Side-chain substitutions in an antibody Fv designed against YaaA

The target was the S4 domain-containing protein YaaA from Bacillota: MTNEIKIDTEFIKLEQLLKLASIVDSGGIAKMIIQDELIKVNGEIETRRGRKLYPGDIVEYQGEIFFIK

The starting Fv comprised heavy-chain (HC) and light-chain (LC) variable domains: VH: QVQLVQSGAEVKKPGSSVKVSCKASGYDIEYYVHSWVRQAPGQGLEYLGYINPNKGEANYNEKFKGRVTITADKSTSTAYMELSSLRSEDTAVYYCARAYKRRGYLRAATVWGQGTMVTVSS VL: DVVMTQSPLSLPVTLGQPASISCRSSQSLLDEDGDIFLNWFQQRPGQSPRRLIYKASSRASGVPDRFSGSGSGTDFTLKISRVEAEDVGVYYCMQGLELPVTFGQGTKLEIK

Predicted structure:
Amino acid sequence: MTNEIKIDTEFIKLEQLLKLASIVDSGGIAKMIIQDELIKVNGEIETRRGRKLYPGDIVEYQGEIFFIK
Amino acid sequence: QVQLVQSGAEVKKPGSSVKVSCKASGYDIEYYVHSWVRQAPGQGLEYLGYINPNKGEANYNEKFKGRVTITADKSTSTAYMELSSLRSEDTAVYYCARAYKRRGYLRAATVWGQGTMVTVSS
Amino acid sequence: DVVMTQSPLSLPVTLGQPASISCRSSQSLLDEDGDIFLNWFQQRPGQSPRRLIYKASSRASGVPDRFSGSGSGTDFTLKISRVEAEDVGVYYCMQGLELPVTFGQGTKLEIK
Repeated sequence: MTNEIKIDTEFIKLEQLLKLASIVDSGGIAKMIIQDELIKVNGEIETRRGRKLYPGDIVEYQGEIFFIK
Repeated sequence: QVQLVQSGAEVKKPGSSVKVSCKASGYDIEYYVHSWVRQAPGQGLEYLGYINPNKGEANYNEKFKGRVTITADKSTSTAYMELSSLRSEDTAVYYCARAYKRRGYLRAATVWGQGTMVTVSS
Repeated sequence: DVVMTQSPLSLPVTLGQPASISCRSSQSLLDEDGDIFLNWFQQRPGQSPRRLIYKASSRASGVPDRFSGSGSGTDFTLKISRVEAEDVGVYYCMQGLELPVTFGQGTKLEIK
């Protein structure tokens, strides 16, 4: 299932995506998920909370796909 | 199940064109970059280009001097690579691969097609 | 174009022994975010390439831990701690920092 996430800014940070997509309610939980290597960005494990996500980027979490547009 | 299935082998004469298809299943091709790579017999891998169906953007290796055209058809979930003005040195196995792109960068191909042998001989 | 140079091009190895493959790029593969755009692929006889390593040192899913990658800047190494029969094939490094994407010449690993 691919979820399109439209952004009105140049980019959003990975932790902001997790909140926007209602995956987490808090930055603390976002930090844990990211630092535990549970997130892939463009097919690669990402551990940086502040990773910038631009239109065209793909984030994967627990079989869910998030496409930034 | 994510899969890329390519069209069958082709034998072509010099000066003709070939169009190889790459049918995707298990995902929506709109969200991914699809690249094409070839391998001459006994040789290494050579990049041809990619298509980004979401943006309609394509990139081509200048080595081919406009002989390559890469397209995608979202309604049939199929990417295509067409190589024109074929020469004997174009004899190779042609692969399609699903890849990712970020700000002008091409991330590693994670899913590959089975390859299509194209033989160019008189 | 970024030139990728592998050595050795032929690597006969005794089963169970370590193997090491070198790759050098003609320019740095480090981007502004600190990511390294160096990948290693394995191509077993008669098969399509398979990704082994990304970002110079991260193993792709399903890749055994006997495979490891290292290096930064322009010099990179793929190591196999104990070669198994299923490791026979050709190994390629690839850079994705600059277009066109370029590959090393390949290193053919064989059991001697």

All structures and binding effects described here were inferred by computation, not observed experimentally. Numbering is sequential along each chain and follows no antibody scheme.

The modelled site included a hydrophobic patch at target Ile58 and Phe67, covered by HC Tyr31, Tyr32, Asn54 and Tyr100. Arginines in CDR-H3 met target Glu44, Tyr54 and Asp57, while the LC lay along the target loop from Gly43 to Arg48. Each variant was compared with the parent, the best design up to that point.

1. Tyrosine in place of HC Asn54 left the predicted interaction essentially alone. Both side chains rested against target Phe67 from CDR-H2, and the larger ring brought no evident advantage. Elsewhere, a like-charge pairing and a hydrogen bond both disappeared. The starting design remained the parent.

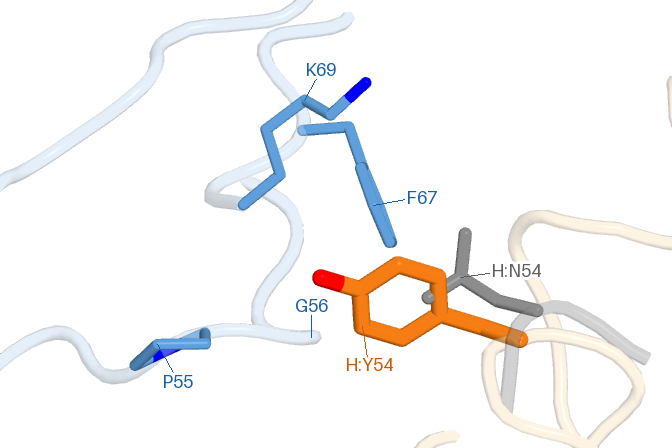
Tyrosine (orange) in place of HC Asn54 (gray), with target residues including Phe67 and Lys69 in blue. Here and below, any dashes link polar atoms that lie close in one sampled model; the text goes by what most predictions agree on, which may be fewer bonds.

2. With threonine in place of HC Arg102, predicted binding was better. The CDR-H3 arginine had formed a salt bridge with target Asp57 and a hydrogen bond to the Lys52 backbone, but lay near target Arg51. Threonine hydrogen-bonded to target Asp57 and fitted against Gly56, plausibly keeping a polar contact while removing repulsion. This variant became the parent.

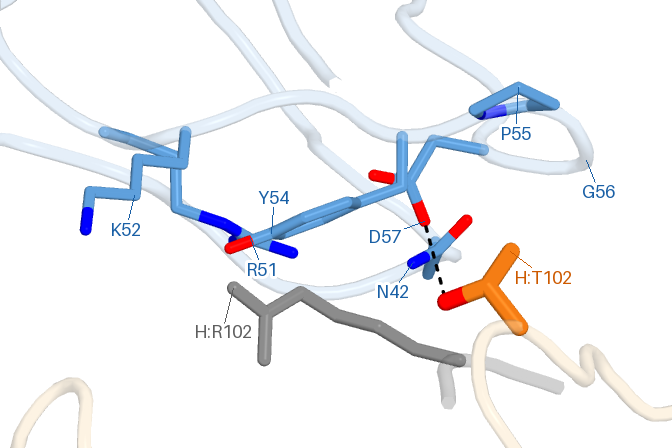
Threonine in place of HC Arg102, with target Arg51, Lys52, Gly56 and Asp57.

3. For tryptophan in place of HC Tyr31, the computed verdict was unfavorable. Either ring at this CDR-H1 position contacted target Thr2, Glu4 and Phe67, but the hydrogen bond moved from Glu4 to Thr2. The tyrosine hydroxyl may have been better placed to reach the carboxylate.

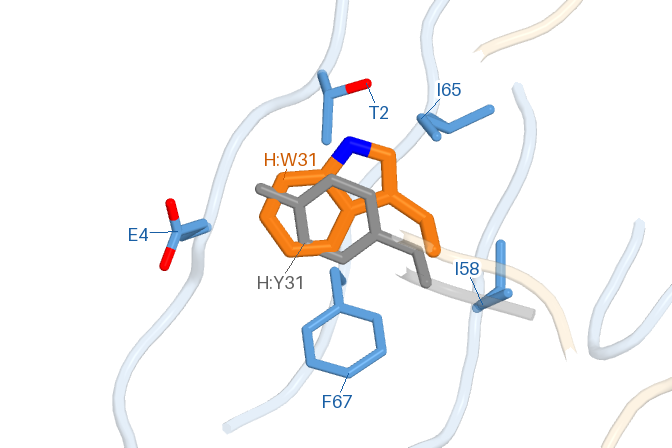
Tryptophan in place of HC Tyr31, with target Thr2, Glu4 and Phe67.

4. The modelled interaction suffered greatly with alanine in place of HC Tyr100. The CDR-H3 ring had covered target Asn42, Gly43 and Ile58, a surface probably too broad for a methyl group. The variant could not be placed reliably on the target.

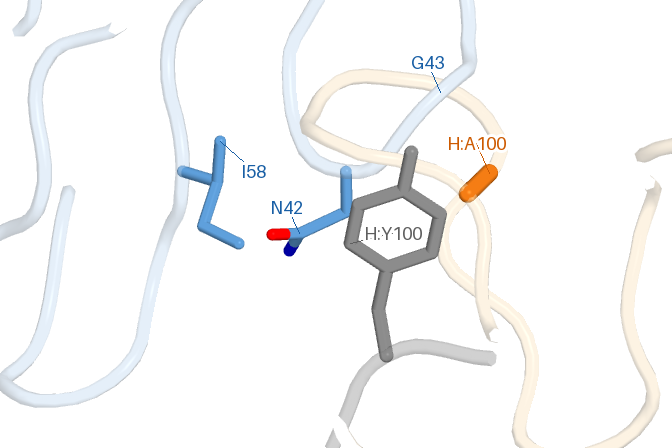
Alanine in place of HC Tyr100, overlaid on the parent's pose, with target Asn42, Gly43 and Ile58.

5. When phenylalanine was introduced in place of HC Arg103 and alanine in place of HC Arg107, the prediction was severe impairment. HC Arg103 had leaned on and hydrogen-bonded to target Tyr54, and HC Arg107 had paired with target Glu44. Neither replacement could supply those polar contacts, although the new arrangement was uncertain and the two effects were inseparable.

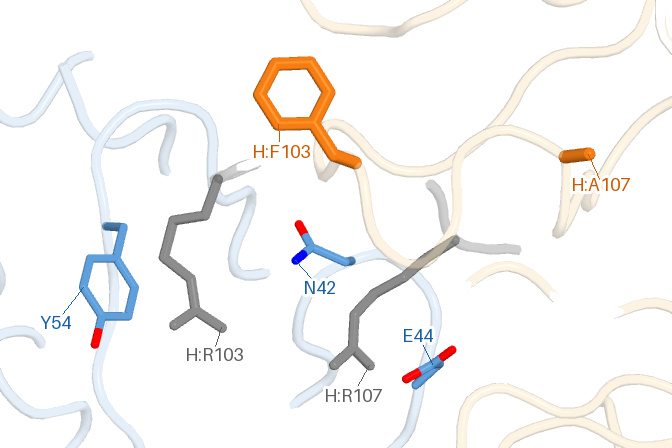
Phenylalanine and alanine in place of HC Arg103 and Arg107, overlaid on the parent's pose, with target Glu44 and Tyr54.

6. With aspartate in place of HC Tyr100, asparagine in place of LC Asp35 and aspartate in place of LC Tyr54, predicted binding was down. These substitutions removed two interface rings and the charge that had paired with target Arg48. New carboxylates near target Glu44 might also have been repelled, but no dependable model was available to apportion the loss.

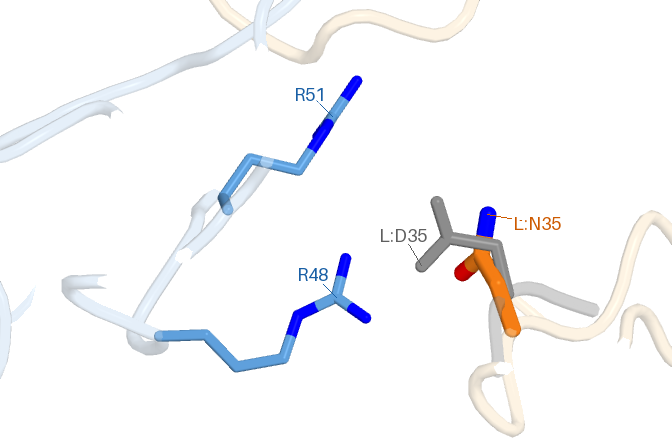
Asparagine in place of LC Asp35, overlaid on the parent's pose, with target Arg48 and Arg51.

7. Serine in place of LC Asp33, together with phenylalanine in place of LC Tyr54, greatly weakened the predicted interaction. The CDR-L1 aspartate had bonded through its backbone to target Arg48, and the framework tyrosine to the backbone of target Ile45. Losing the tyrosine hydroxyl was one possible cause, but the binding geometry remained unresolved.

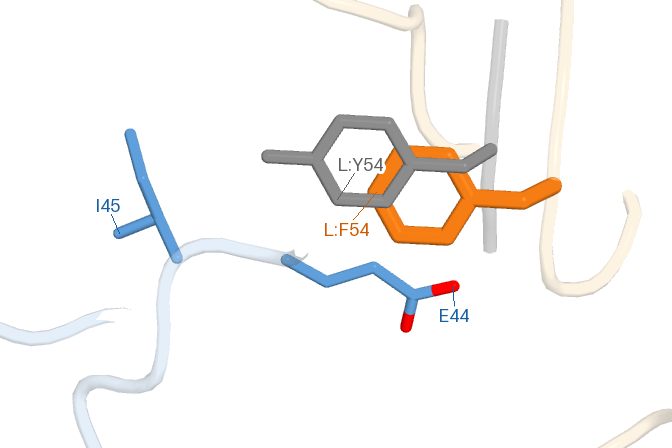
Phenylalanine in place of LC Tyr54, with target Glu44 and Ile45.

8. With valine in place of HC Tyr31, computed binding was far worse. No convincing complex emerged. A short, branched side chain presumably could not span target Thr2 and Phe67, and it offered no hydrogen bond to Glu4.

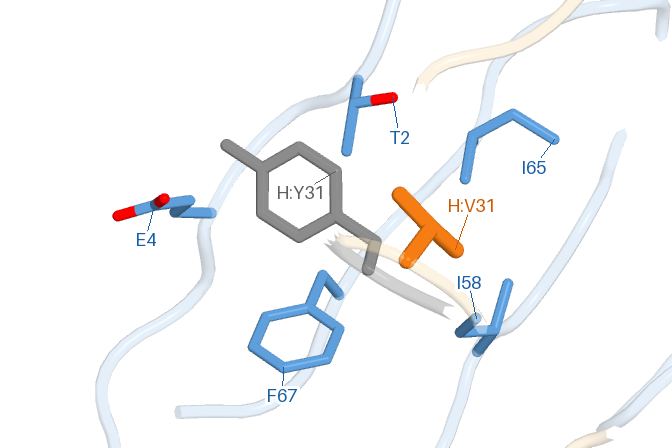
Valine in place of HC Tyr31, overlaid on the parent's pose, with target Thr2, Glu4 and Phe67.

9. For tryptophan in place of HC Arg103 and glycine in place of LC Tyr54, the predicted verdict was strongly unfavorable. The pair removed both the cation beside target Tyr54 and the ring against target Glu44. Either loss could have mattered, and the new contacts could not be established.

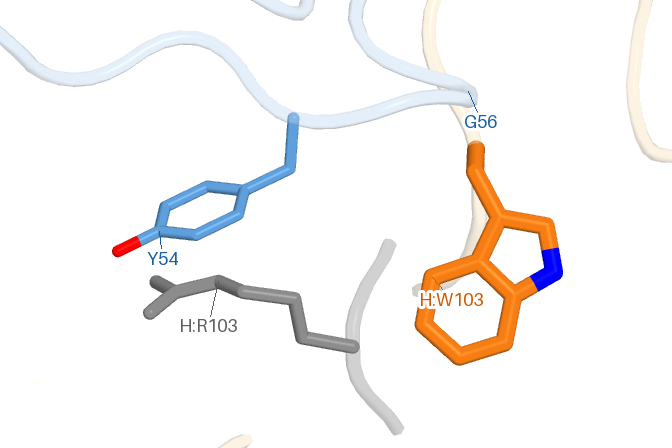
Tryptophan in place of HC Arg103, overlaid on the parent's pose, with target Tyr54 and Gly56.

10. The modelled interaction benefited from aspartate in place of LC Ala60. Neither residue at this CDR-L2 position touched the target consistently, so the contacts did not explain the gain. The substitution was carried forward.

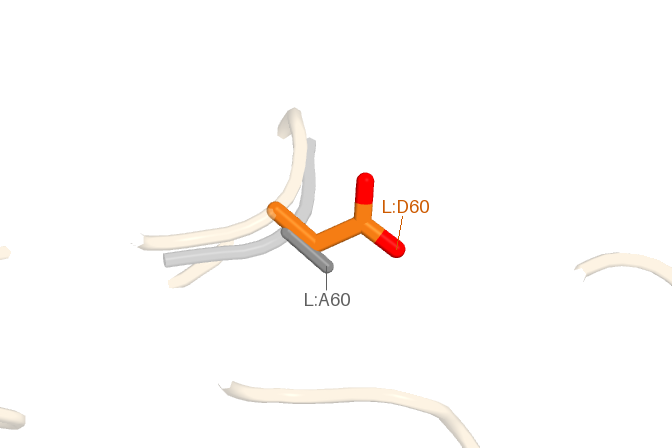
Aspartate in place of LC Ala60, with no target residue near enough to be drawn.

11. When phenylalanine was introduced in place of HC Ile29 and tyrosine in place of HC Asn54, the prediction was improvement. HC position 54 still met target Phe67, and neither residue at position 29 made lasting target contact. However, HC Asp28 gained hydrogen bonds to target Thr2, suggesting an adjustment of CDR-H1. The tyrosine alone had been neutral in variant 1, but the phenylalanine was never tested separately. Both were retained.

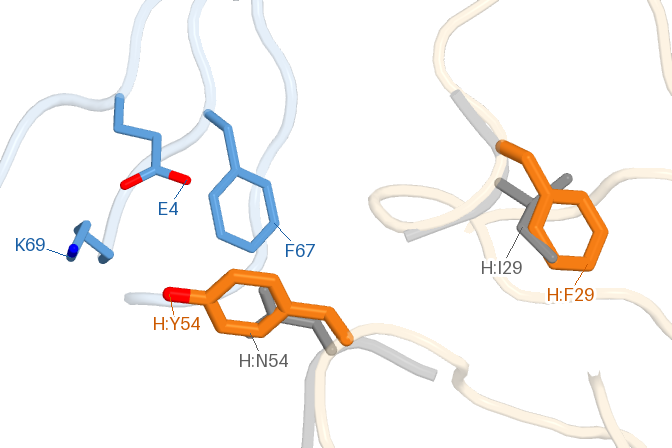
Phenylalanine and tyrosine in place of HC Ile29 and Asn54, with target Glu4, Phe67 and Lys69.

12. With tyrosine in place of HC Arg107, predicted binding was up. The arginine had formed a salt bridge with target Glu44 while lying close to target Arg51. Tyrosine settled against target Asn42 and Glu44 and hydrogen-bonded to Arg51, apparently turning a repulsive neighbor into a partner. This variant became the parent.

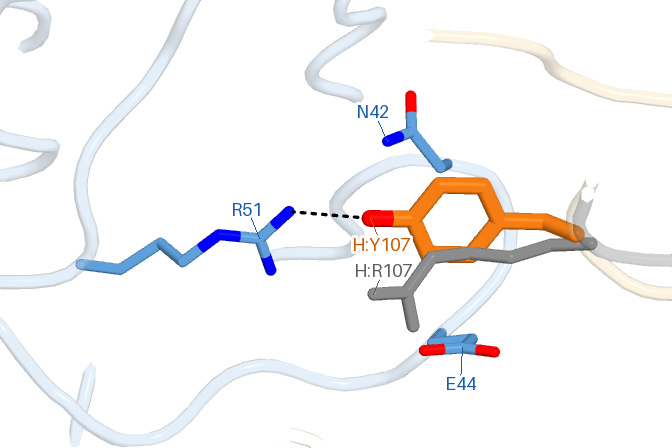
Tyrosine in place of HC Arg107, with target Asn42, Glu44 and Arg51.

13. Aspartate in place of LC Glu32 left the computed interaction about the same. The CDR-L1 glutamate had only grazed target Tyr54, so shortening it while keeping its charge probably sacrificed little, even though the contact lapsed. The parent was kept.

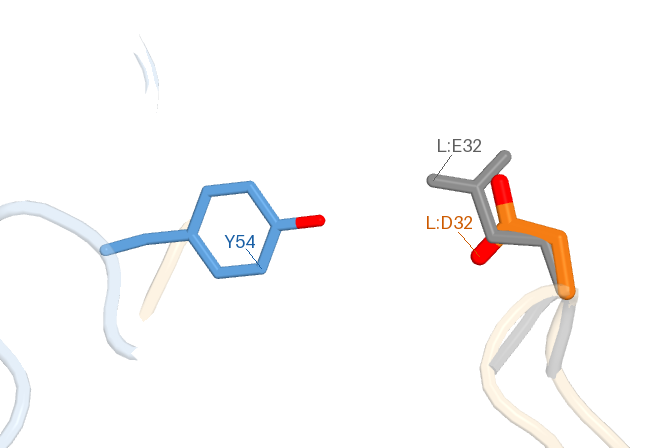
Aspartate in place of LC Glu32, with target Tyr54.

14. With isoleucine in place of HC Tyr31, predicted binding was far worse. Isoleucine touched target Thr2, Ile58 and Phe67 but no longer engaged Glu4, and HC Asp28 lost its hydrogen bond to the target Thr2 backbone. Alongside the tryptophan and valine results, this suggested that hydrophobic bulk could not replace a ring bearing a hydroxyl.

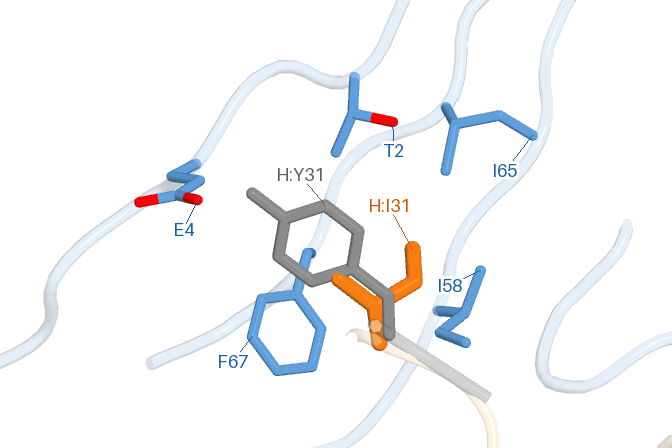
Isoleucine in place of HC Tyr31, with target Thr2, Glu4, Ile58 and Phe67.

15. For arginine in place of HC Tyr32 and phenylalanine in place of both HC Tyr54 and HC Tyr100, the computed verdict was strongly unfavorable. All three kept their packing partners, and LC Arg51 even gained a salt bridge to target Glu44, so the contacts offered little explanation. Setting a charge against hydrophobic target Ile58 may have been costly, as may removing the hydroxyls.

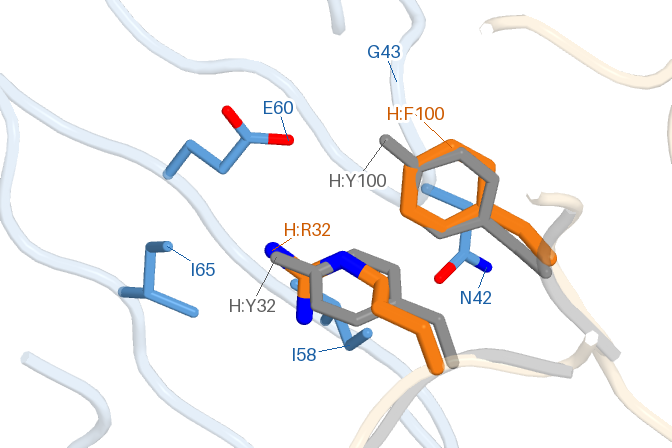
Arginine and phenylalanine in place of HC Tyr32 and Tyr100, with target Asn42, Ile58 and Glu60.

16. The modelled interaction suffered greatly with phenylalanine in place of HC Arg103. This substitution from variant 5 was thus damaging alone, and again no trustworthy complex resulted. Arginine could both lie against the ring of target Tyr54 and donate a hydrogen bond, a combination that phenylalanine lacked and the site seemed to favor.

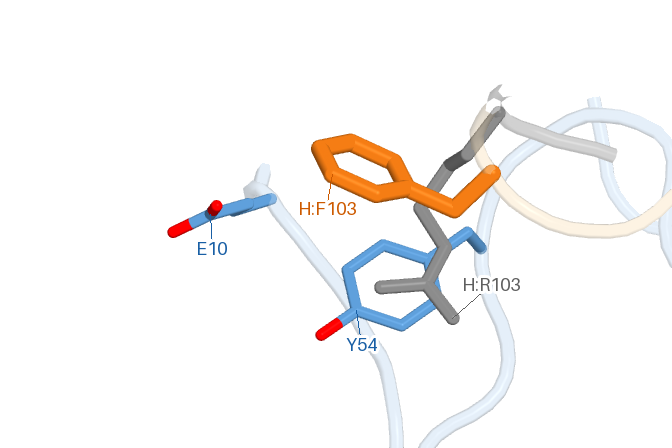
Phenylalanine in place of HC Arg103, with target Glu10 and Tyr54.

17. When alanine was introduced in place of HC Lys101, arginine in place of HC Tyr105 and arginine in place of HC Tyr107, the prediction was improvement. Before and after, HC position 101 only brushed target Gly56, and position 105 had no stable partner. Restored HC Arg107 regained its salt bridge to target Glu44 and its proximity to target Arg51. Meanwhile, LC Asp33 came against target Tyr54, and LC Lys55 no longer lay near target Arg48 or Arg51, perhaps easing repulsion. No single substitution could be credited, and all three were retained.

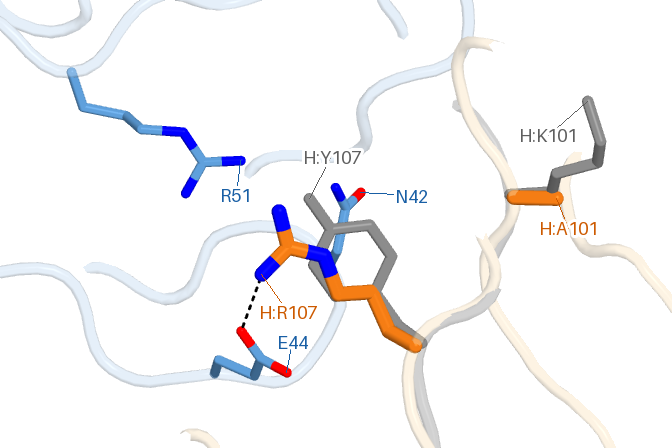
Alanine and arginine in place of HC Lys101 and Tyr107, with target Asn42, Glu44 and Arg51.

Variant 17 was the best design overall, with a confidently modelled interface and far better predicted binding than the start. It carried HC Phe29, Tyr54, Ala101, Thr102 and Arg105, together with LC Asp60.

Its sequence was: VH: QVQLVQSGAEVKKPGSSVKVSCKASGYDFEYYVHSWVRQAPGQGLEYLGYINPYKGEANYNEKFKGRVTITADKSTSTAYMELSSLRSEDTAVYYCARAYATRGRLRAATVWGQGTMVTVSS VL: DVVMTQSPLSLPVTLGQPASISCRSSQSLLDEDGDIFLNWFQQRPGQSPRRLIYKASSRDSGVPDRFSGSGSGTDFTLKISRVEAEDVGVYYCMQGLELPVTFGQGTKLEIK

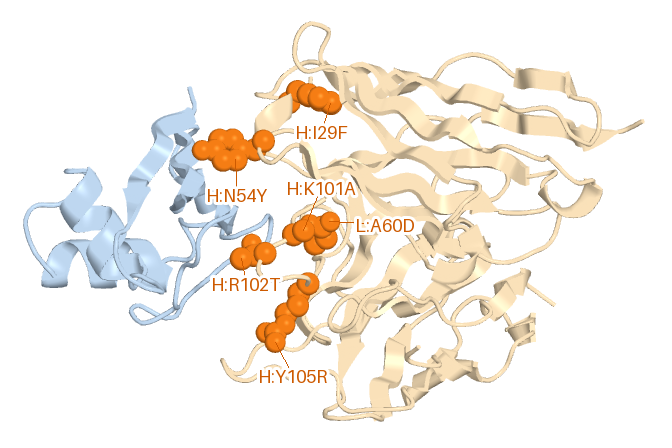
The final complex, with the target in pale blue, the binder in pale orange and side chains differing from the start as orange spheres.

Taken together, the predictions favored an interface built on HC Tyr31, reaching target Glu4 and Phe67; HC Tyr100, covering target Asn42, Gly43 and Ile58; and HC Arg103, lying against target Tyr54. Near target Arg51 they preferred neutral hydrogen-bonding side chains, namely threonine at HC 102 and, as a single substitution, tyrosine at HC 107, although the best design accommodated arginine there. They also supported keeping HC Tyr32 and LC Asp33, Asp35 and Tyr54, on the weaker evidence of combined substitutions. They disfavored aliphatic residues or tryptophan at HC 31, truncation at HC 100 and phenylalanine at HC 103. Positions outside the contact surface also deserved attention, since aspartate at LC 60 improved predicted binding without any steady contact with the target.